Biochemist: The target is a DUF4258 domain-containing protein from unclassified Euryarchaeota, possibly just one domain, and the binder is a nanobody.

Target: MDKKLSNEERKSFRNKPLFVDDTHFVRRYMFRASFDKVKKAISEGEIYQEGKKKYRAILPIKDKIMFVIFFDEGDYIEPKTVGVTTRDKGKKWG

Starting nanobody: QVQLVESGGGLVQAGGSLRLSCAASGYTSSLETMGWYRQAPGKERELVAGISVGSGTPYYADSVKGRFTISRDNAKNTVYLQMNSLKPEDTAVYYCAASDKDDFDKIYWGQGTQVTVSS

Predicted complex (target, then binder):
């Protein structure tokens, strides 16, 4: 049921603030991924809707694919998960 | 290849302050984040603070928020950790660390500097 968003459908995400309220997210992800790279994935990557408020951003980085799982809470966006996969796995889903 | 050199550790009384420095050299254009981890005896190494090389956005562990401040001197590829209101539980080996822009699994580590806080 994953819907790839058009440029128009995703336009609002670029203007919403990112809120990181999860100590686990900061401790686990932000040293490796950084806030800058999370923003880049959401602004420049491909975005798929995976649930009512749940989205996946996918951004190629060199020989790998970075993904960000985030929620649109209306007034802000909240990233929950960051990961890196091989390009072959990314092609399978995207 | 990136090398990290720490300085500024030592012995300090509780309530005191210390400032750690970490200078990066080599291919520093590859760095995404710089920061500090620490490891106390019998405990796992833990993140203390990080700072994004690009935006300068800092990140802190809950245990140090409001007491520690990370900053970066962009011209010198150097990060600093200002540690105020030190407590005995802050006693640890502090490691400078840096992440790679493209190699998600690569962390560069310094050799560590001892911080000891006496009561």
């Amino acid at each position: 049921m994953d819907k790839k968003l058009s440029n128009e459908e995703r336009k609002s995400f670029r203007n919403k603030p990112l809120f990181v309220d999860d100590t686990h997210f900061v401790r686990r992800y932000m040293f490796r991924a950084s806030f800058d790279k999370v923003k880049k994935a959401i602004s420049e990557g491909e975005i798929y809707q995976e649930g009512k408020k749940k989205y996946r951003a996918i951004l190629p980085i060199k020989d790998k694919i970075m993904f960000v799982i985030f929620f649109d809470e209306g007034d802000y966006i909240e990233p929950k998960t960051v990961g890196v996969t091989t390009r072959d796995k990314g092609k399978k889903w995207g | 290849q990136v090398q990290l050199v720490e300085s500024g550790g030592g012995l300090v009384q509780a309530g005191g302050s210390l400032r750690l420095s970490c200078a990066a050299s080599g291919y520093t254009s590859s760095l995404e984040t710089m920061g500090w981890y620490r490891q106390a005896p019998g405990k796992e190494r833990e993140l203390v603070a990080g700072i994004s090389v690009g935006s300068g956005t800092p990140y802190y562990a809950d245990s140090v928020k409001g007491r520690f401040t990370i900053s970066r001197d962009n011209a010198k590829n150097t990060v600093y950790l200002q540690m105020n209101s030190l407590k005995p539980e802050d006693t640890a080996v502090y490691y400078c660390a840096a992440s790679d822009k493209d190699d998600f699994d690569k962390i560069y580590w310094g050799q560590g500097t001892q911080v000891t806080v006496s009561s």

How does it sit?

Structural biologist: Numbering each chain sequentially, the nanobody's T33, Y37, L47, A97, S99 and I107 surround the target's helical F31. CDR1 reaches the target's S34 and K37, CDR2 meets V26, M30 and D36, and CDR3 extends to K62 and V84. All structures and outcomes here are computed, not measured.

Biochemist: Take K101→W with F104→K in CDR3. K101 has a backbone hydrogen bond to the target's K37, while F104 has one to R32 and touches A33 and V84.

Structural biologist: Predicted binding is greatly improved, and this variant becomes the current lead. The pose shifts: W101 lies against the target's K37, I61, K64, M66 and V84, and K104 against K64 and V84. The indole plausibly suits those nonpolar side chains and lysine stems, though neither replacement is tested alone.

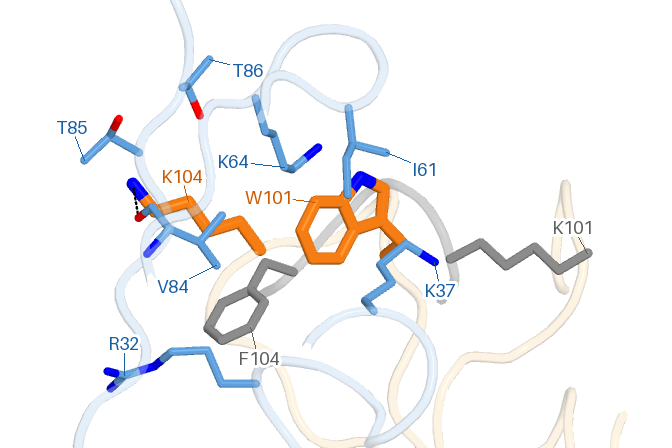
K101→W and F104→K near the target's K37, I61, K64 and V84, with old side chains gray, new ones orange and target residues blue. Here and below, any dashes link polar atoms that lie close in one sampled model; the discussion ignores those that don't recur across predictions.

Biochemist: What about G54→E in CDR2, where the backbone hydrogen-bonds to the target's D36?

Structural biologist: It underperforms the current lead in silico. The bond survives, but E54 puts a negative charge beside D36, and repulsion may contribute.

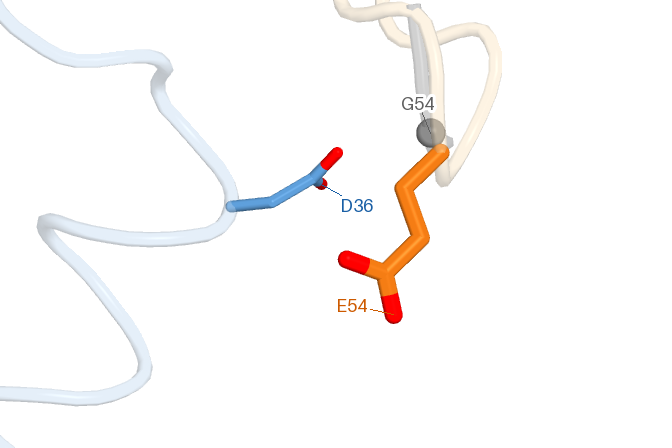
G54→E beside the target's D36.

Biochemist: And G54→S, at that same contact with D36?

Structural biologist: The modelled interaction gets much weaker, and no reliable pose emerges. Serine is small and neutral, so neither charge nor bulk explains both results. The loop may need a backbone shape that favors glycine.

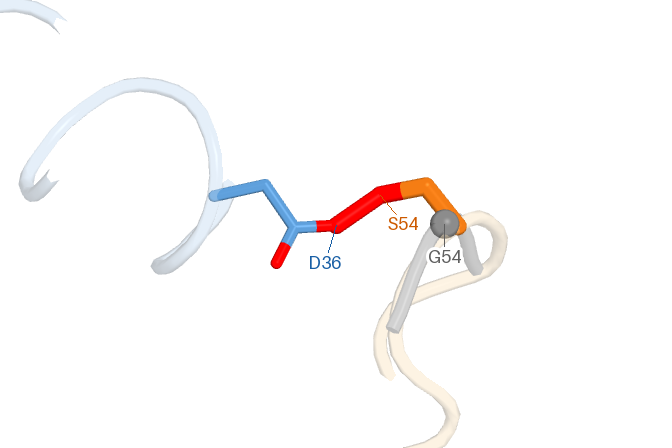
G54→S with the target's D36.

Biochemist: Next are G50→A and Y59→W in CDR2. G50 grazes the target's M30; Y59 hydrogen-bonds to T23 and touches V26, M30 and F35.

Structural biologist: The pair is predicted to be helpful and joins the current lead. A50 rests against M30, while W59 gives up the hydrogen bond and covers D21, T23, V26 and F35. Added nonpolar surface probably suits this helical face, but the credit cannot be divided.

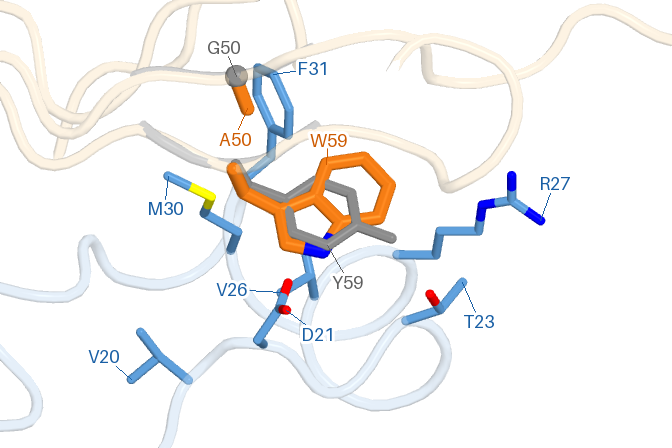
G50→A and Y59→W near the target's D21, T23, V26 and M30.

Biochemist: How about P58→L with S99→F? P58 skims the target's F35, and S99, in CDR3, touches F31 and hydrogen-bonds to its backbone.

Structural biologist: Predicted binding is sharply reduced, with no dependable placement. Phenylalanine could crowd F31, or losing proline could loosen CDR2.

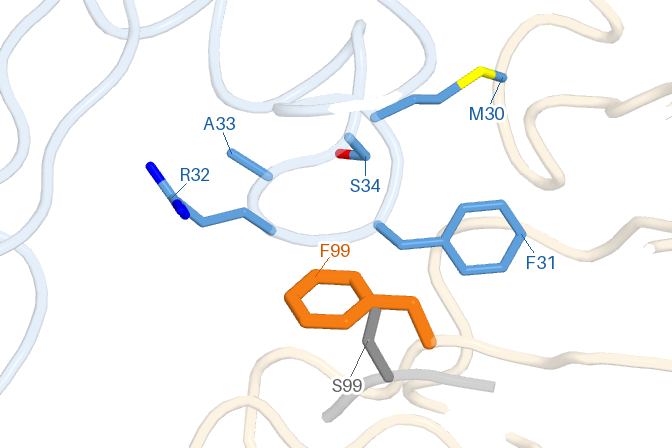
S99→F near the target's M30, F31 and R32.

Biochemist: Consider L31→I with W101→I. The nanobody's L31, in CDR1, has no steady contact, whereas W101 spans the target's A33, K37, I61, K64, M66 and V84.

Structural biologist: This variant underperforms badly in silico, and its pose is uncertain. Isoleucine may be too small to cover the tryptophan's patch, though L31→I could also matter.

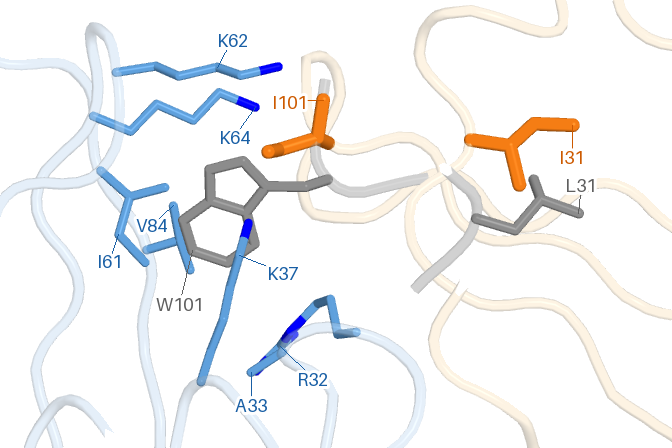
L31→I and W101→I, with the target's K37, I61, K64 and V84.

Biochemist: What if W101→F, on that same patch, accompanies A97→W? A97, in CDR3, touches the target's F31.

Structural biologist: They are predicted to be very harmful, leaving no trustworthy pose. Tryptophan may not fit beside F31, and phenylalanine, although aromatic, offers the patch less surface.

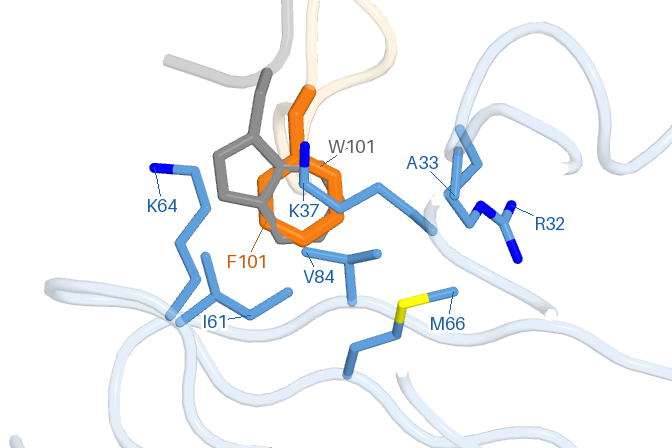
W101→F near the target's K37, I61, M66 and V84.

Biochemist: Now D102→W and I107→S in CDR3. D102 forms a salt bridge with the target's K62, and I107 contacts F31.

Structural biologist: The modelled interaction becomes far weaker, and the nanobody finds no settled position. Losing either the charge pair or the nonpolar cover on F31 could be responsible.

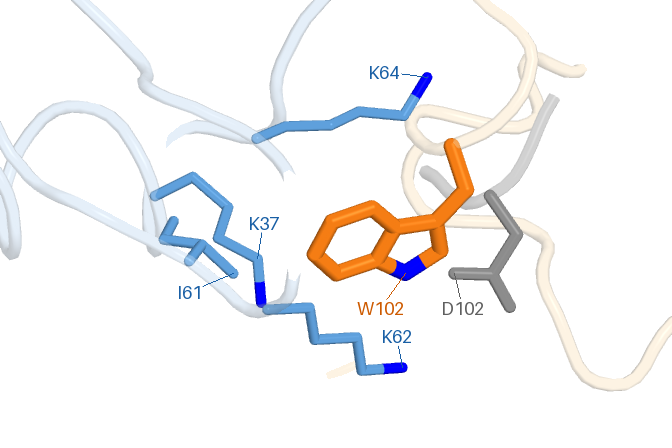
D102→W near the target's I61, K62 and K64.

Biochemist: And G54→L with D105→K? G54 has its backbone bond to the target's D36, and D105, in CDR3, forms a salt bridge with R32.

Structural biologist: Predicted binding is heavily reduced, without a credible pose. Lysine would face a like charge in R32, but losing the glycine might suffice, as it does with serine.

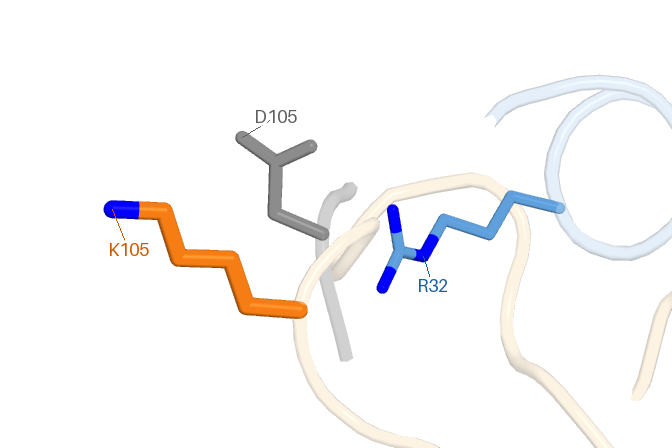
D105→K with the target's R32.

Biochemist: What does M34→F do? This CDR1 methionine only brushes the target's F31.

Structural biologist: It is predicted to be strongly harmful. F34 is just as marginal a contact, but the nanobody's E32 and T33 lose hydrogen bonds to the backbones of S34 and M30, with T33 bonding to F31 instead. Position 34 usually faces the nanobody's core, so the ring may displace CDR1.

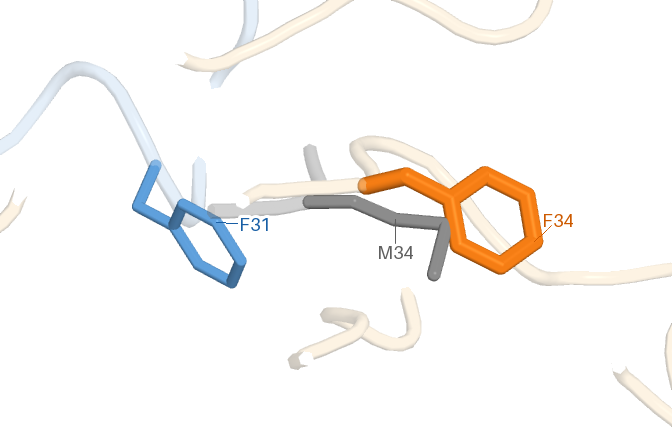
M34→F with the target's F31.

Biochemist: Then E32→D in CDR1. E32 touches the target's A33, hydrogen-bonds to the side chain and backbone of S34, and forms a salt bridge with K37.

Structural biologist: It outperforms the current lead in silico and takes its place. D32 keeps those polar bonds, while the A33 contact and the bond from the nanobody's S99 to F31 disappear. The contacts don't explain the gain; perhaps a shorter side chain gives up less freedom on binding.

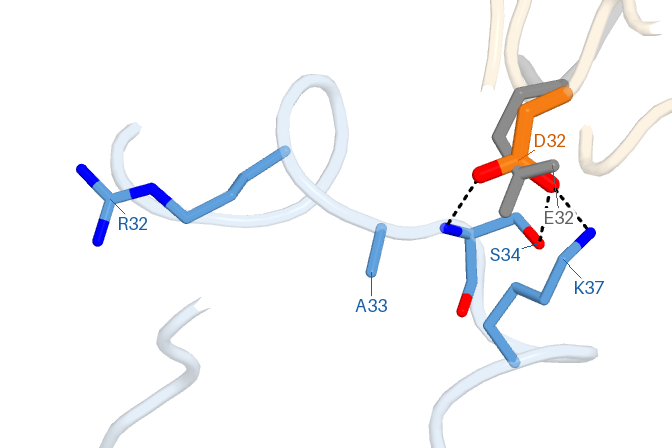
E32→D beside the target's A33, S34 and K37.

Biochemist: How does I107→L fare, where isoleucine lies against the target's F31?

Structural biologist: Predicted binding is essentially unchanged, so I107 stays. Leucine also meets F31, and a similarly sized nonpolar group apparently serves as well.

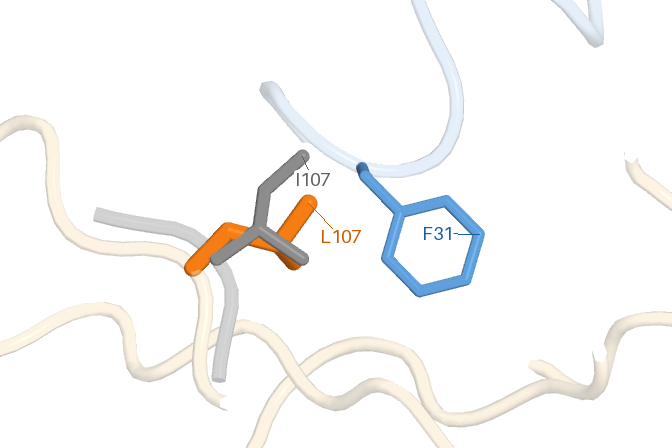
I107→L beside the target's F31.

Biochemist: And S99→G with I107→M? Both existing residues touch the target's F31.

Structural biologist: The modelled interaction gets weaker. M107 keeps its contact, but G99 hardly reaches F31, and W101 loses a hydrogen bond to the backbone of the target's I61. Glycine may loosen CDR3, although methionine could share the blame.

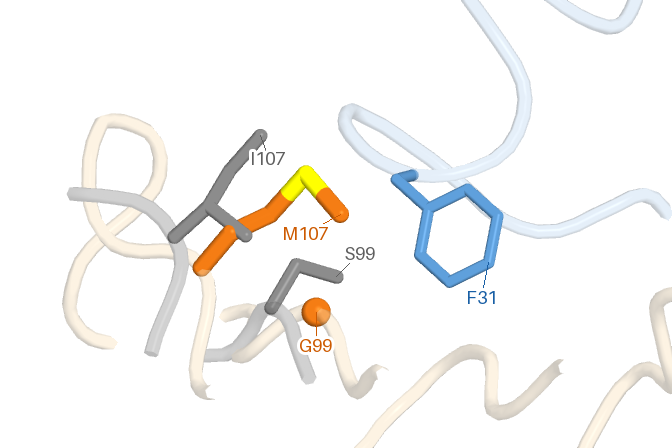
S99→G and I107→M around the target's F31.

Biochemist: What about A97→T, another neighbor of the target's F31?

Structural biologist: It is predicted to be harmless but no better, and is not kept. T97 still touches F31, suggesting room for a slightly larger residue. The framework's E46 loses a salt bridge with the target's R27, at no evident net cost.

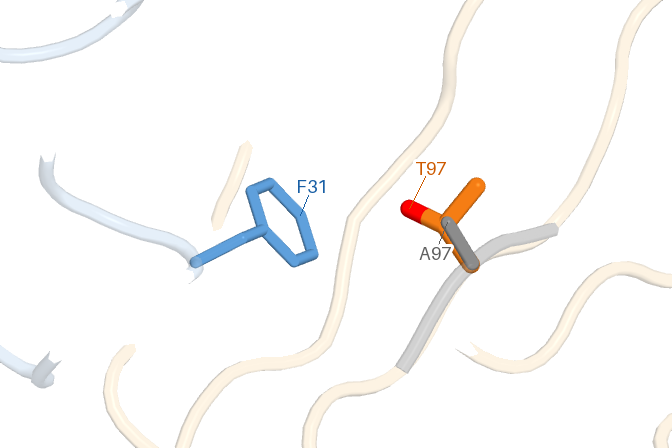
A97→T beside the target's F31.

Biochemist: Take W59→Y with W101→I. W59 covers the target's T23, V26 and F35, and W101 fills the patch around I61, M66 and V84.

Structural biologist: The variant falls far short in silico, with no convincing pose. Y59 appears in earlier, well-placed designs, so suspicion falls on I101, though it is never tested alone.

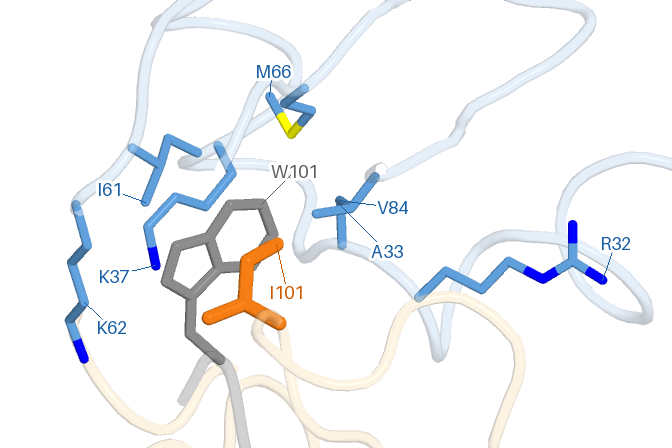
W101→I near the target's K37, I61, M66 and V84.

Biochemist: And A97→P, in place of the alanine touching the target's F31?

Structural biologist: Predicted binding is about the same, and A97 remains. Proline keeps that contact, again suggesting that a compact side chain is enough.

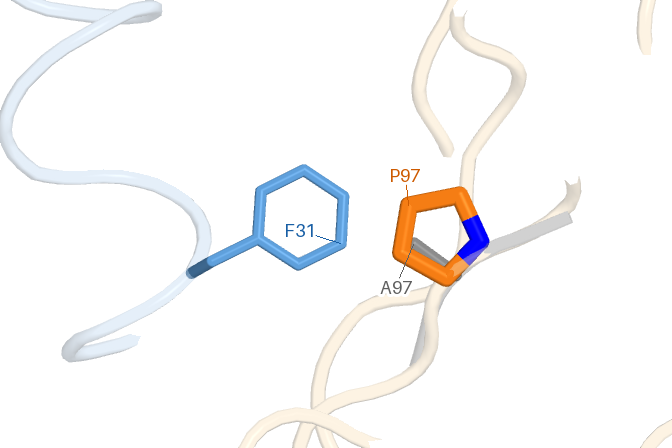
A97→P beside the target's F31.

Biochemist: Consider D32→E with G35→S in CDR1. D32 bonds to the target's S34 and K37, and G35 is just within reach of F31.

Structural biologist: The modelled interaction gets much weaker. E32 keeps those bonds and S35 only grazes M30 and F31, but the nanobody's T33 and L47 lose contact with F31. Restoring glutamate undoes an earlier gain, and serine may also intrude on the ring's space.

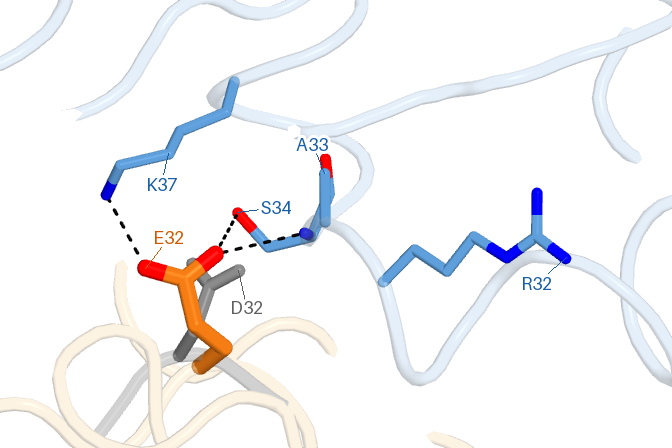
D32→E near the target's S34 and K37.

Biochemist: What of G35→Q alone, at that faint contact with the target's F31?

Structural biologist: It is predicted to be very harmful. Q35 does press against F31, but the nanobody's T33 loses both that ring and its bond to M30's backbone. As with serine, a side chain here seems to occupy room that F31 needs.

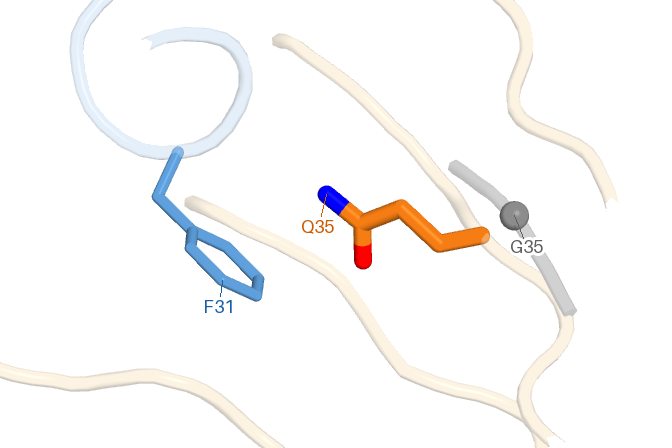
G35→Q beside the target's F31.

Biochemist: And S55→G with K104→R? S55, in CDR2, hydrogen-bonds to the target's D36 through backbone and side chain; K104 bonds to R32's backbone and touches K64 and V84.

Structural biologist: Predicted binding is greatly reduced. R104 preserves the lysine's contacts, whereas G55 scarcely meets D36 and neighboring G54 loses its bond too. That points to a lost hold on D36, without clearing arginine.

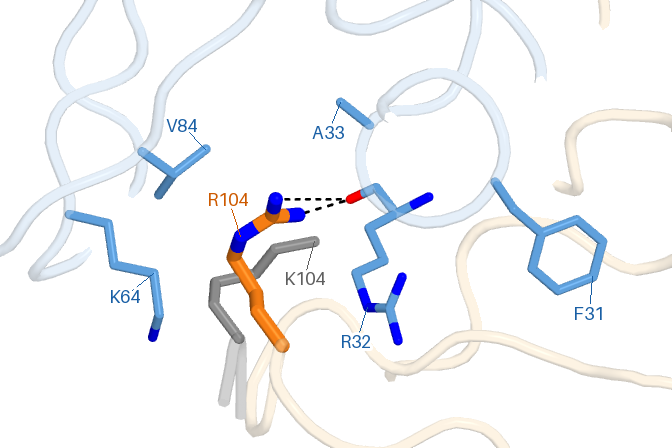
K104→R near the target's R32, K64 and V84.

Biochemist: Which design comes out best overall?

Structural biologist: The one carrying E32→D, G50→A, Y59→W, K101→W and F104→K. It far outperforms the start in silico, with a confidently modelled interface.

Final nanobody: QVQLVESGGGLVQAGGSLRLSCAASGYTSSLDTMGWYRQAPGKERELVAAISVGSGTPWYADSVKGRFTISRDNAKNTVYLQMNSLKPEDTAVYYCAASDWDDKDKIYWGQGTQVTVSS

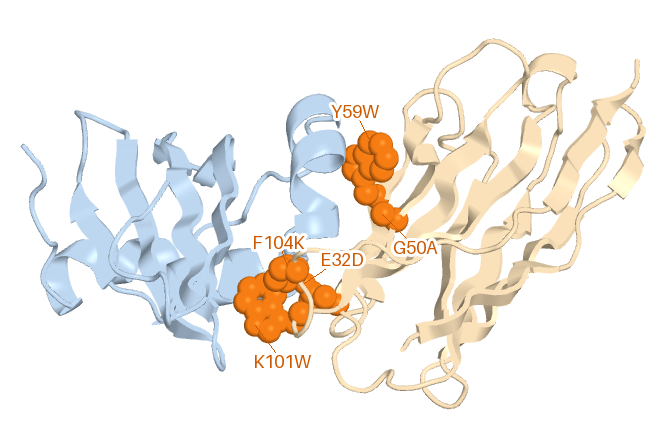
The final complex, with the target pale blue, the nanobody pale orange and side chains that differ from the start as orange spheres.

Biochemist: So what does this target want from a binder?

Structural biologist: The predictions favor a roomy, largely nonpolar cradle for the target's F31, formed by the nanobody's T33, Y37, L47, A97, S99 and I107. Position 97 accepts alanine, threonine or proline, and 107 isoleucine or leucine. On either side, they favor W101 against the target's I61, M66 and V84, with K104 nearby, and W59 with A50 along the T23 to F35 face, although these arrive in pairs.

Around the rim, they favor the nanobody's D32 against S34 and K37, G54 and S55 at D36, and D102 opposite K62. They disfavor replacing the nanobody's G35 or G54 and enlarging M34. Less certainly, since other replacements come along, they disfavor shrinking W101, putting aromatic bulk at 97 or 99, and removing the acids at 102 and 105.